User: My target is a bacterial TetR family regulatory protein from Pseudovibrio: MTKKRLAPEDWFIAGFEALAKSGPAGLKVEPIARDLQTTKGSFYWHFKDLSHFKKALLERWRVLATEDVIASVQEVGTGGDRLVALTQKATTATGDLASLKIETTIREWARHDELAAETMAQIDAHRIKYVFDALEYEGPDKQTRAQLIYAAHLGLKLLRVSAGIKGRAERHMLLNLLKIGEDNVHLQDK

My starting binder is this nanobody: QVQLVESGGGLVQAGDSLTLSCAASGRTSSIRTMGWFRQHPGKEREFVASIHWSLGLTYYADSVKGRFTISRDDVKNMVYLQMNSLKPEDTAVYYCAARNIPAGSRGAEDYDYWGQGTQVTVSS

This is the structural model for those sequences.
């Protein structure tokens, strides 16, 4: 019986599960195919080899970590409002914890793999640029402020795991402190 | 044997929010992915959102991105769909579904277990 063929996305999600569980050593065709209840042949329909799959998986992560999240909050507003919405989304639900688990694994992988390192550099650069473009501050240290906001975001994600700190108030305070001299210094509750 | 029971449907106005719940019972240890589908009158069920059980990774249909949020409570074996900024086009019967593989699926044919459905009606 021919059933609907698995799509590349099905393989990527199973790959992220394997990556989070066992690191890059878990990225093996046959165990992932077994987990998806399919065959190695189905894998090779989409991917030339494991190297191709790893590259595609990292690219899929780059899109998930940057473009999909940014697109999901564009309807909220512009500038500071988008940053607040993005940080609130980053602190909700178990999806945020899964994203952290995958990303920390890829950052560790990047210490020993050039493609993973290039992927994380692209993600970091994209996220810093997003923050830079969203800031309504136009002083000479705008880039430094964007980098600080992003660094705080990364640190607060880790503190959520280790210390239970959700980071919402901390993000709001940082944004207000870095906007000294702008009209939008008042905080929303929440 | 997995049983899925939806709740939280109802009549709301455009712009309102609504949260659907899905309780899973039975042999829930076999569940790897849960999702929400919806069926408009006279149409096939369409994918809305899914969540990986172990990792909590989420996937959304383009038509609901930014407005709907799927989440889970793995202690209570519950899946939720928070629906914000509802539109009349969101009017449908919403179905909870579950599957035994860890893939984010777009097709209703790939899901092993289904709930009875809950009606959501959004008036203009």
């Amino acid at each position: 019986m021919t059933k609907k063929r698995l799509a590349p996305e099905d393989w990527f999600i199973a790959g992220f599960e394997a990556l989070a569980k066992s690191g890059p050593a878990g990225l093996k065709v046959e165990p992932i195919a077994r987990d998806l209840q399919t065959t190695k042949g189905s894998f090779y329909w989409h991917f030339k080899d494991l190297s191709h799959f790893k590259k595609a998986l990292l690219e899929r992560w780059r899109v998930l970590a940057t473009e999909d999240v940014i697109a999901s909050v564009q309807e909220v507003g512009t500038g500071g409002d988008r940053l607040v919405a993005l940080t609130q989304k980053a602190t909700t639900a178990t999806g945020d914890l899964a994203s952290l688990k995958i990303e920390t694994t890829i950052r560790e992988w990047a210490r020993h793999d050039e493609l993973a390192a290039e992927t994380m550099a692209q993600i970091d650069a994209h996220r810093i640029k997003y923050v830079f473009d969203a800031l309504e501050y136009e002083g000479p240290d705008k880039q430094t402020r964007a980098q600080l906001i992003y660094a705080a975001h990364l640190g607060l994600k880790l503190l959520r795991v280790s210390a239970g700190i959700k980071g919402r108030a901390e993000r709001h305070m940082l944004l207000n402190l870095l906007k000294i001299g702008e009209d939008n210094v008042h905080l929303q509750d929440k | 044997q997995v049983q899925l029971v939806e709740s939280g449907g109802g009549l709301v106005q455009a712009g309102d929010s609504l949260t659907l719940s899905c309780a899973a019972s039975g042999r829930t240890s076999s569940i790897r992915t849960m999702g929400w589908f919806r069926q408009h009158p006279g149409k096939e069920r369409e994918f809305v959102a899914s969540i990986h059980w172990s990792l909590g990774l989420t996937y959304y249909a383009d038509s609901v991105k930014g407005r709907f949020t799927i989440s889970r409570d793995d202690v209570k074996n519950m899946v939720y769909l928070q629906m914000n900024s509802l539109k009349p086009e969101d009017t449908a019967v919403y179905y909870c579904a579950a599957r035994n593989i860890p893939a984010g699926s777009r097709g209703a044919e790939d899901y092993d277990y289904w709930g009875q459905g809950t009606q959501v009606t959004v008036s203009s």

Where do they meet?

Reply: At a mostly helical site, where the target's hydrophobic Ile13, Phe16 and Leu36 lie among acidic Glu9, Asp10, Glu17 and Asp35. All three CDR loops take part. Numbering is sequential along each chain. Every structure and binding effect here is a prediction, not an experimental finding.

User: Binder Arg106, in CDR3, has no stable target contact. What's your best estimate of whether R106K strengthens, weakens or preserves binding?

Reply: Preserves it, by this estimate. Lysine keeps the charge and likewise finds no partner, which probably explains the tie, although binder Leu55 picks up target Ile102. The starting sequence remains the working design.

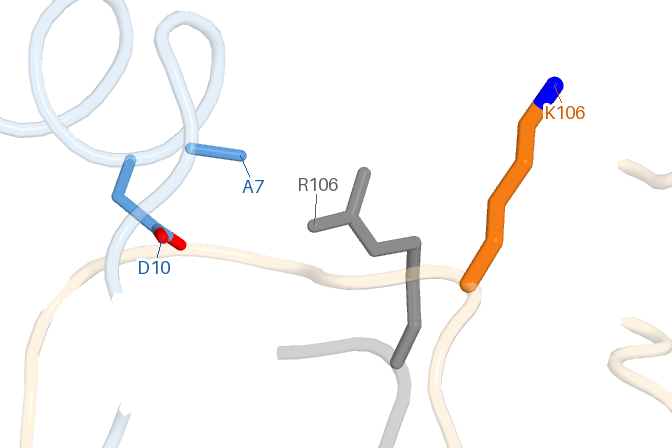
R106K is shown with target Ala7 and Asp10, with the old side chain gray, the new one orange and target residues blue. Only one of the repeated predictions is pictured each time, with dashes for its possible hydrogen bonds; the text follows the consensus of the predictions, so the two can differ.

User: In CDR3, Ile101 touches target Leu36, Pro102 meets target Glu17 and Leu36, and Glu109 grazes target Lys4. Any binding penalty from I101Q, P102R and E109W together?

Reply: Yes, a predicted penalty, so they are dropped. The variant cannot be placed reliably. Putting polar side chains against target Leu36 may be costly, but no single substitution can be blamed.

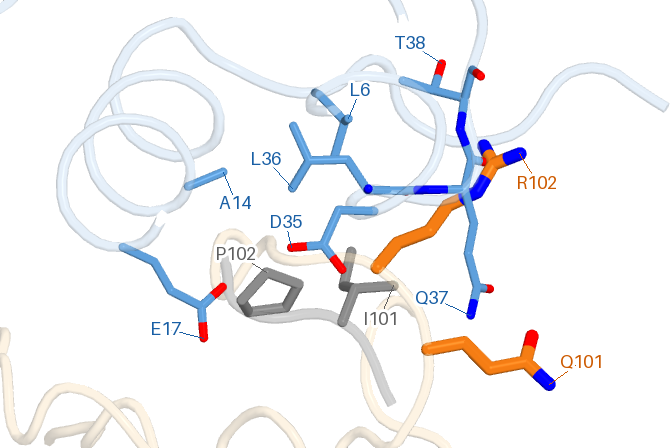
P102R and I101Q are overlaid on the earlier pose, with target Glu17, Asp35 and Leu36.

User: Arg32 in CDR1 forms salt bridges with target Glu17 and Asp35. Can you tell me whether R32K improves or worsens binding?

Reply: Worsens it, in the prediction, and no dependable binding arrangement emerges. Charge alone seems insufficient: arginine's broad guanidinium group may span the two acids in a way lysine cannot. Arg32 stays.

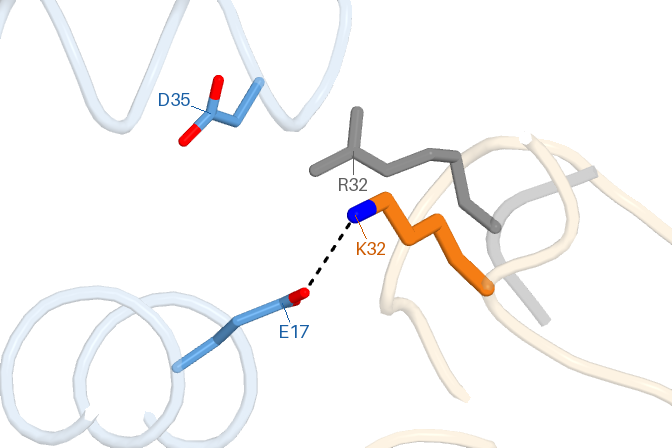
R32K is shown with target Glu17 and Asp35.

User: Binder Leu55 rests against target Phe16 and Glu17, Gly56 brushes target Gly95 and Ala98, and Ala103 meets target Asp10. So if I introduce L55F, G56R and A103L, does binding go down?

Reply: Yes, it is predicted to drop, and none is kept. The new contacts are uncertain. Each substitution adds bulk, so crowding is plausible.

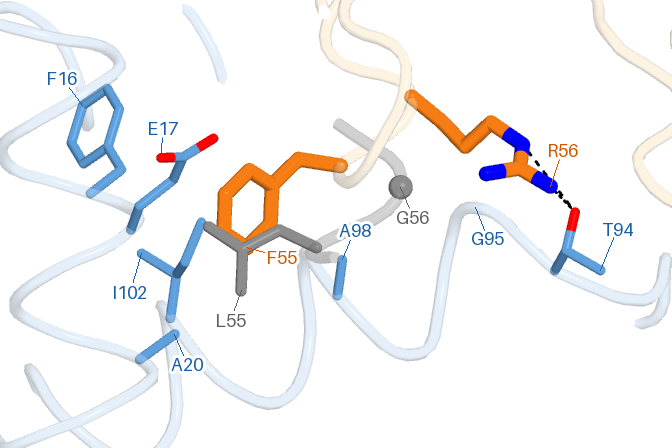
L55F and G56R appear with target Phe16, Glu17, Gly95 and Ala98.

User: What's your estimate for G56T alone, at that CDR2 glycine skimming target Gly95 and Ala98: stronger, weaker or preserved binding?

Reply: Weaker, by this estimate, so glycine stays. There is no trustworthy placement to inspect, but the loop may need glycine's backbone freedom or lack room for a branched side chain.

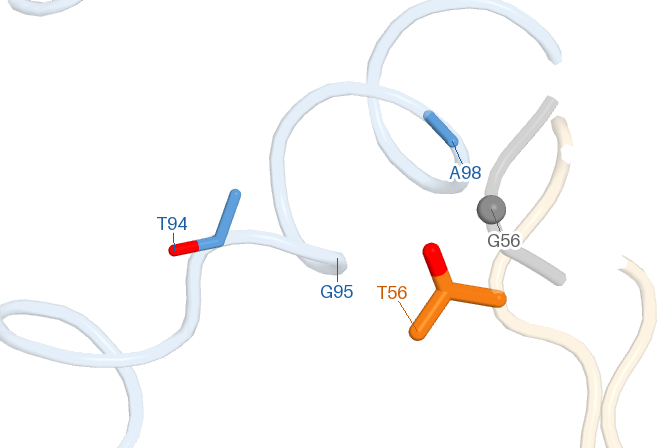
G56T is shown with target Thr94, Gly95 and Ala98.

User: Binder Leu55 touches target Phe16 and Glu17, Leu57 shares that Phe16, and Asp110 just reaches target Lys4. Any penalty from L55I, L57V and D110Q?

Reply: None predicted, and no bonus either, so the working design stands. The binder shifts: Ile55 meets target Ile13, Phe16 and Ile102, Val57 meets target Ile13, and Gln110 lies against target Lys4. Binder Asn100 gains a hydrogen bond to target Gln37, while Arg32 nears the like charge of target Lys21. The CDR2 pair stays aliphatic, and gains and costs may cancel.

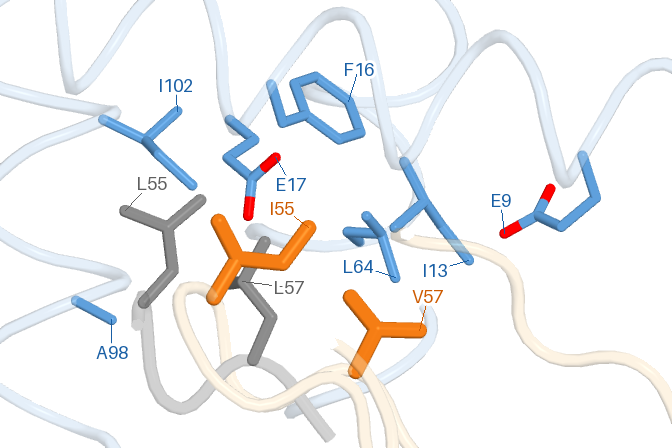
L55I and L57V appear with target Ile13, Phe16 and Ile102.

User: Ile101 in CDR3 sits against target Leu36. Does I101L improve or worsen binding?

Reply: Improves it greatly, by prediction, and this becomes the working design. The binder repositions, with Leu101 against target Leu6 and Asp10. Binder Arg99 gains a salt bridge to that Asp10, Pro102 also reaches it, and Ala103 meets target Glu9. Leucine branches farther from the backbone than isoleucine, which may let CDR3 settle along the target's N-terminal stretch.

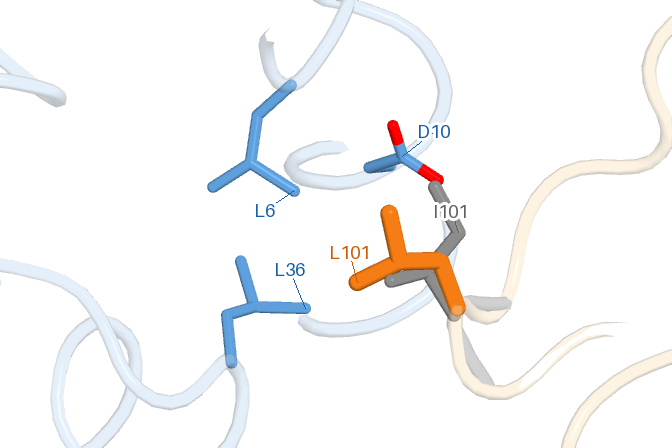
I101L is shown with target Leu6, Asp10 and Leu36, the old binder overlaid on the new pose.

User: Binder Leu55 now contacts target Phe16, Glu17, Ala98 and Ile102. If I introduce L55G, does binding go down?

Reply: Yes, predicted binding drops sharply, so leucine stays. The variant has no convincing fit. Removing the side chain probably leaves this largely hydrophobic patch unfilled and loosens CDR2.

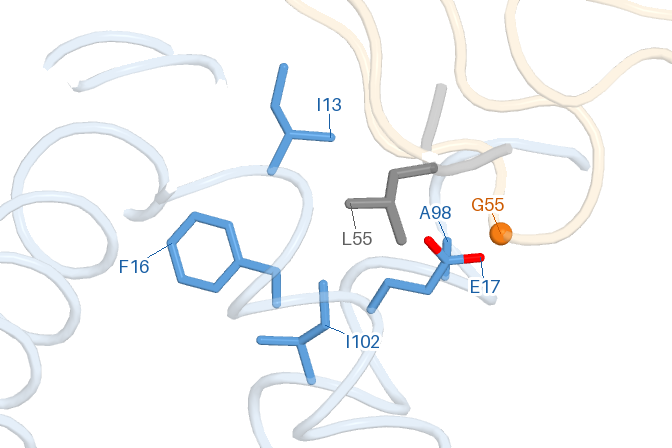
L55G appears with target Phe16, Glu17, Ala98 and Ile102.

User: Ser54 in CDR2 hydrogen-bonds to target Glu17. Would you estimate that S54Y strengthens, weakens or preserves binding?

Reply: Weakens, by this estimate, and serine is retained. Tyrosine lies against target Lys21 and gives up the hydrogen bond. Its hydroxyl probably sits too far out to serve the same acid.

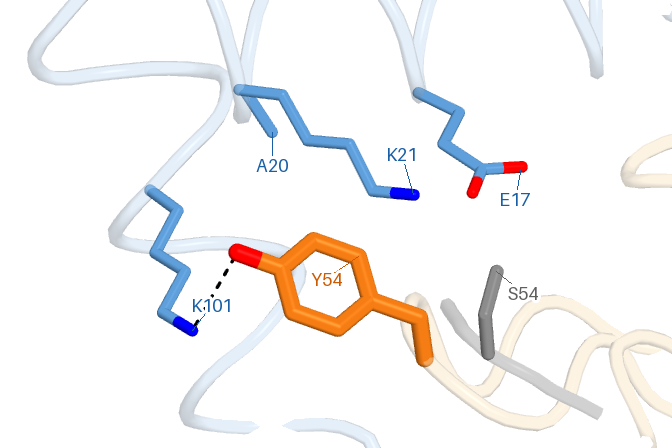
S54Y is shown with target Glu17, Ala20 and Lys21.

User: His52 in CDR2 touches target Ile13 and Glu17, hydrogen-bonding to the latter. Any binding penalty from H52E?

Reply: None; it's a predicted bonus, and H52E joins the working design. Glu52 still touches target Ile13 but sits near target Glu17, which should repel it, so the local contacts don't explain the gain. Elsewhere, binder Ser54 gains packing against Glu17 as Leu55 loses it, and binder Arg99 hydrogen-bonds to the backbone of target Arg5. The benefit may be indirect.

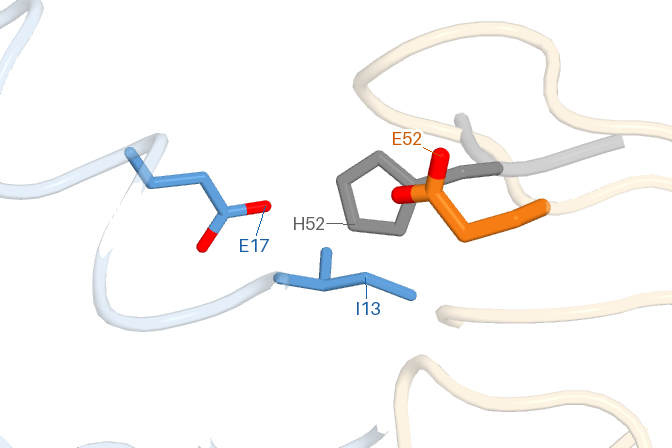
H52E appears with target Ile13 and Glu17.

User: Binder Leu55 meets target Phe16, Ala98 and Ile102, Tyr59 hydrogen-bonds to target Glu9, and Asp112 touches target Lys4. Do L55M, Y59E and D112Q improve or worsen binding?

Reply: They worsen predicted binding considerably and are discarded. The geometry is unresolved. Glu59 could repel target Glu9, and flexible methionine might fit less snugly, but the effects cannot be separated.

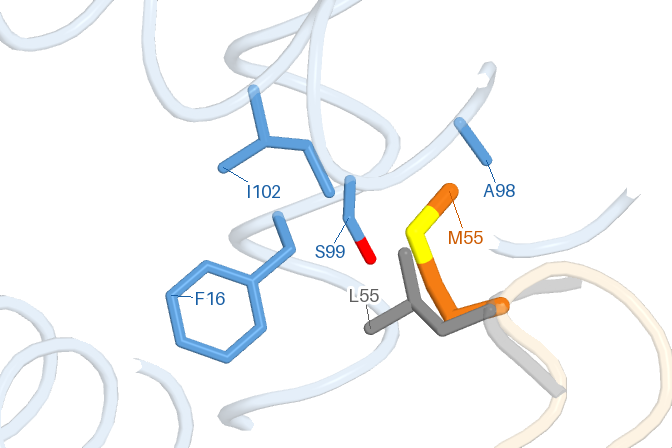
L55M is overlaid on the earlier pose, with target Phe16, Ala98 and Ile102.

User: Binder Arg32 pairs with target Glu17 and Asp35, Leu55 covers that same hydrophobic patch, and Leu57 touches target Ile13 and Leu64. With R32K, L55E and L57S, does binding go down?

Reply: Yes, steeply in the prediction, so none carries forward. No reliable complex emerges. R32K is already unfavorable alone in the starting design, and making both leucines polar probably sacrifices hydrophobic contact too.

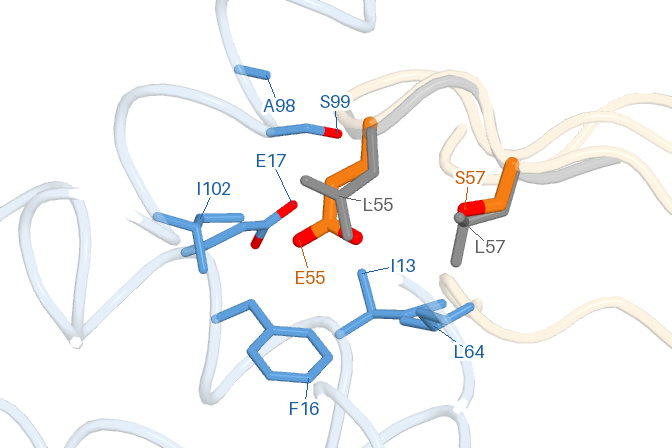
L55E and L57S are overlaid on the earlier pose, with target Ile13, Phe16, Leu64 and Ile102.

User: Binder Leu57 meets target Ile13 and Leu64, Arg99 bonds with target Asp10 and the Arg5 backbone, and Asp110 brushes target Lys4 and Arg5. What's your best estimate for L57R, R99M and D110N?

Reply: Much weaker binding, by this estimate, so the working design is unchanged. The new contacts cannot be assigned with confidence. Methionine cannot keep the salt bridge, and Arg57 would bring charge to a hydrophobic surface; either could matter.

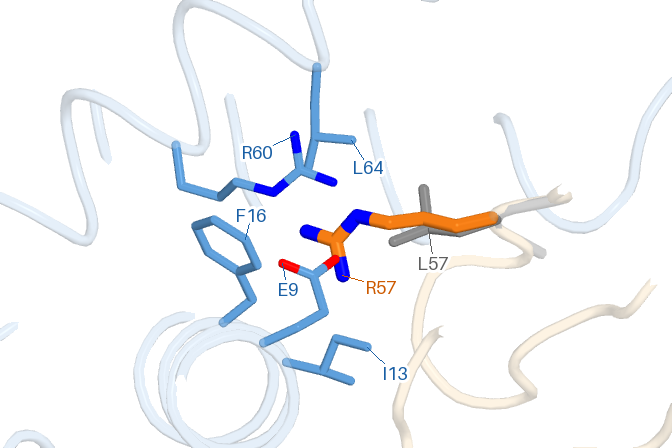
L57R is overlaid on the earlier pose, with target Ile13, Arg60 and Leu64.

User: Tyr111 in CDR3 has no lasting target contact. Any penalty from Y111W?

Reply: None expected, and no bonus either. Tryptophan also stays clear of the target, so its larger ring apparently adds nothing. Tyrosine remains.

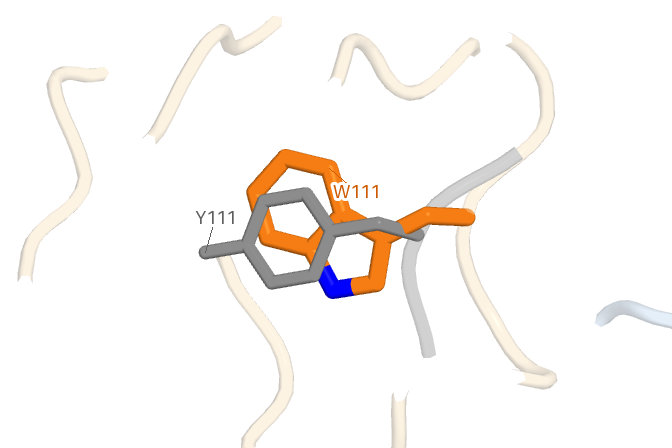
Y111W is shown with no target residue close enough to draw.

User: Binder Glu52 touches target Ile13 near Glu17, Tyr59 hydrogen-bonds to target Glu9, and Tyr111 has no target partner. Do E52I, Y59M and Y111F improve or worsen binding?

Reply: They worsen it, as modelled, and are not kept. Ile52 still touches target Ile13, while Met59 and Phe111 make no steady contact. The binder shifts: Leu55 regains target Glu17, but Leu57 leaves target Ile13 and Leu64, and Arg99 loses the target's Arg5 backbone. These losses, with the missing Glu9 bond, may outweigh any relief of charge repulsion.

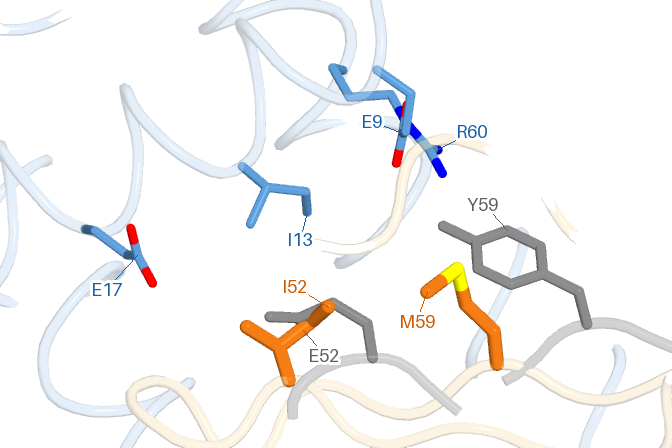
E52I and Y59M appear with target Glu9, Ile13 and Glu17.

User: Binder Leu101 rests on target Leu6. So if I introduce L101I, does binding go down?

Reply: Yes, predicted binding falls a long way, and leucine stays. The binder moves, leaving Ile101 only grazing target Leu6 and Leu36. Binder Pro102 loses target Asp10, Arg99 loses the target's Arg5 backbone, and Ser54 loses its packing against target Glu17. Since the two residues are isomers, this reversal supports shape as the deciding factor.

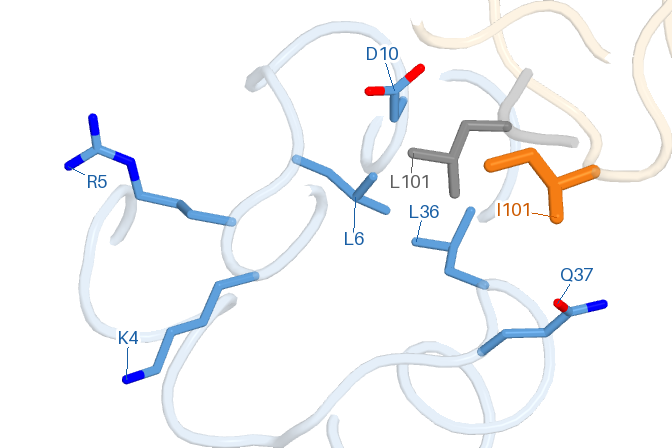
L101I is shown with target Leu6, Asp10 and Leu36.

User: In CDR3, Ala103 touches target Glu9 and Asp10, its backbone hydrogen-bonding to the latter, while Gly104 and Gly107 have no stable contacts. Would A103S, G104K and G107E strengthen, weaken or preserve binding?

Reply: Strengthen, by this estimate, and all three enter the working design. Ser103 keeps the Glu9 contact and backbone bond, and adds a side-chain hydrogen bond to target Asp10. Lys104 and Glu107 find no steady target partner. Binder Leu57 loses target Ile13, Tyr59 its bond to target Glu9, and Arg99 its bond to target Arg5. A small hydroxyl suits an acidic neighbor, but replacing the glycines could also stiffen the loop, so the credit belongs to the set.

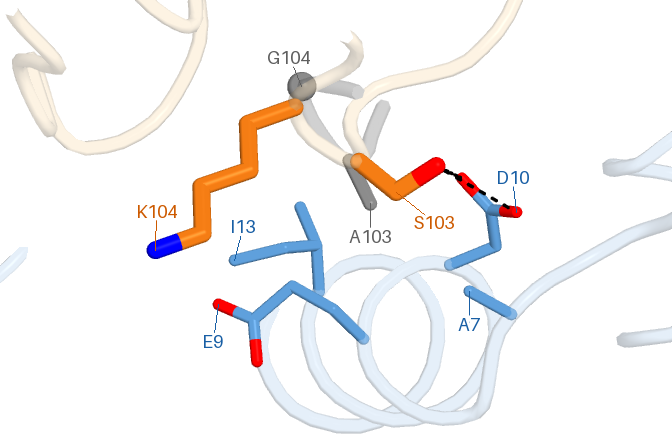
A103S and G104K appear with target Ala7, Glu9, Asp10 and Ile13.

User: Which design comes out best overall?

Reply: The one carrying H52E, I101L, A103S, G104K and G107E: QVQLVESGGGLVQAGDSLTLSCAASGRTSSIRTMGWFRQHPGKEREFVASIEWSLGLTYYADSVKGRFTISRDDVKNMVYLQMNSLKPEDTAVYYCAARNLPSKSREAEDYDYWGQGTQVTVSS

It is predicted to bind far better than the start, with moderate confidence in the modelled interface.

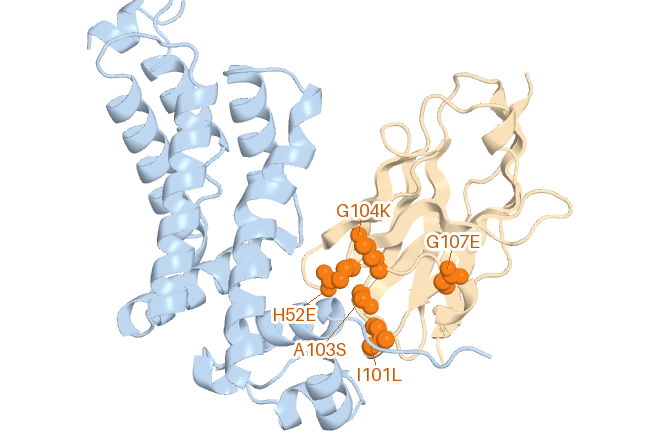
The whole final complex shows the target in pale blue, the binder in pale orange and side chains that differ from the start as orange spheres.

User: What does this target want from a binder?

Reply: The predictions favor a CDR3 fitted around target Asp10. That means leucine at 101 against target Lys4, Leu6 and Asp10, proline at 102 against target Asp10 and Ile13, and a small residue at 103, where serine can donate a hydrogen bond, though its gain is seen only alongside Lys104 and Glu107.

In CDR2, they favor aliphatic side chains at 55, facing target Ala98 and Ile102, and at 57, facing target Leu64, with serine at 54 for target Glu17 and glycine at 56. Glutamate is preferred to histidine at 52, beside target Ile13, for unclear reasons. In CDR1, they favor arginine at 32 for target Asp35.

They argue against isoleucine at 101, lysine at 32, tyrosine at 54, glycine at 55 and threonine at 56. Charged residues at 55 or 57 and the loss of binder Arg99 also look unfavorable, although that evidence comes only from combined substitutions.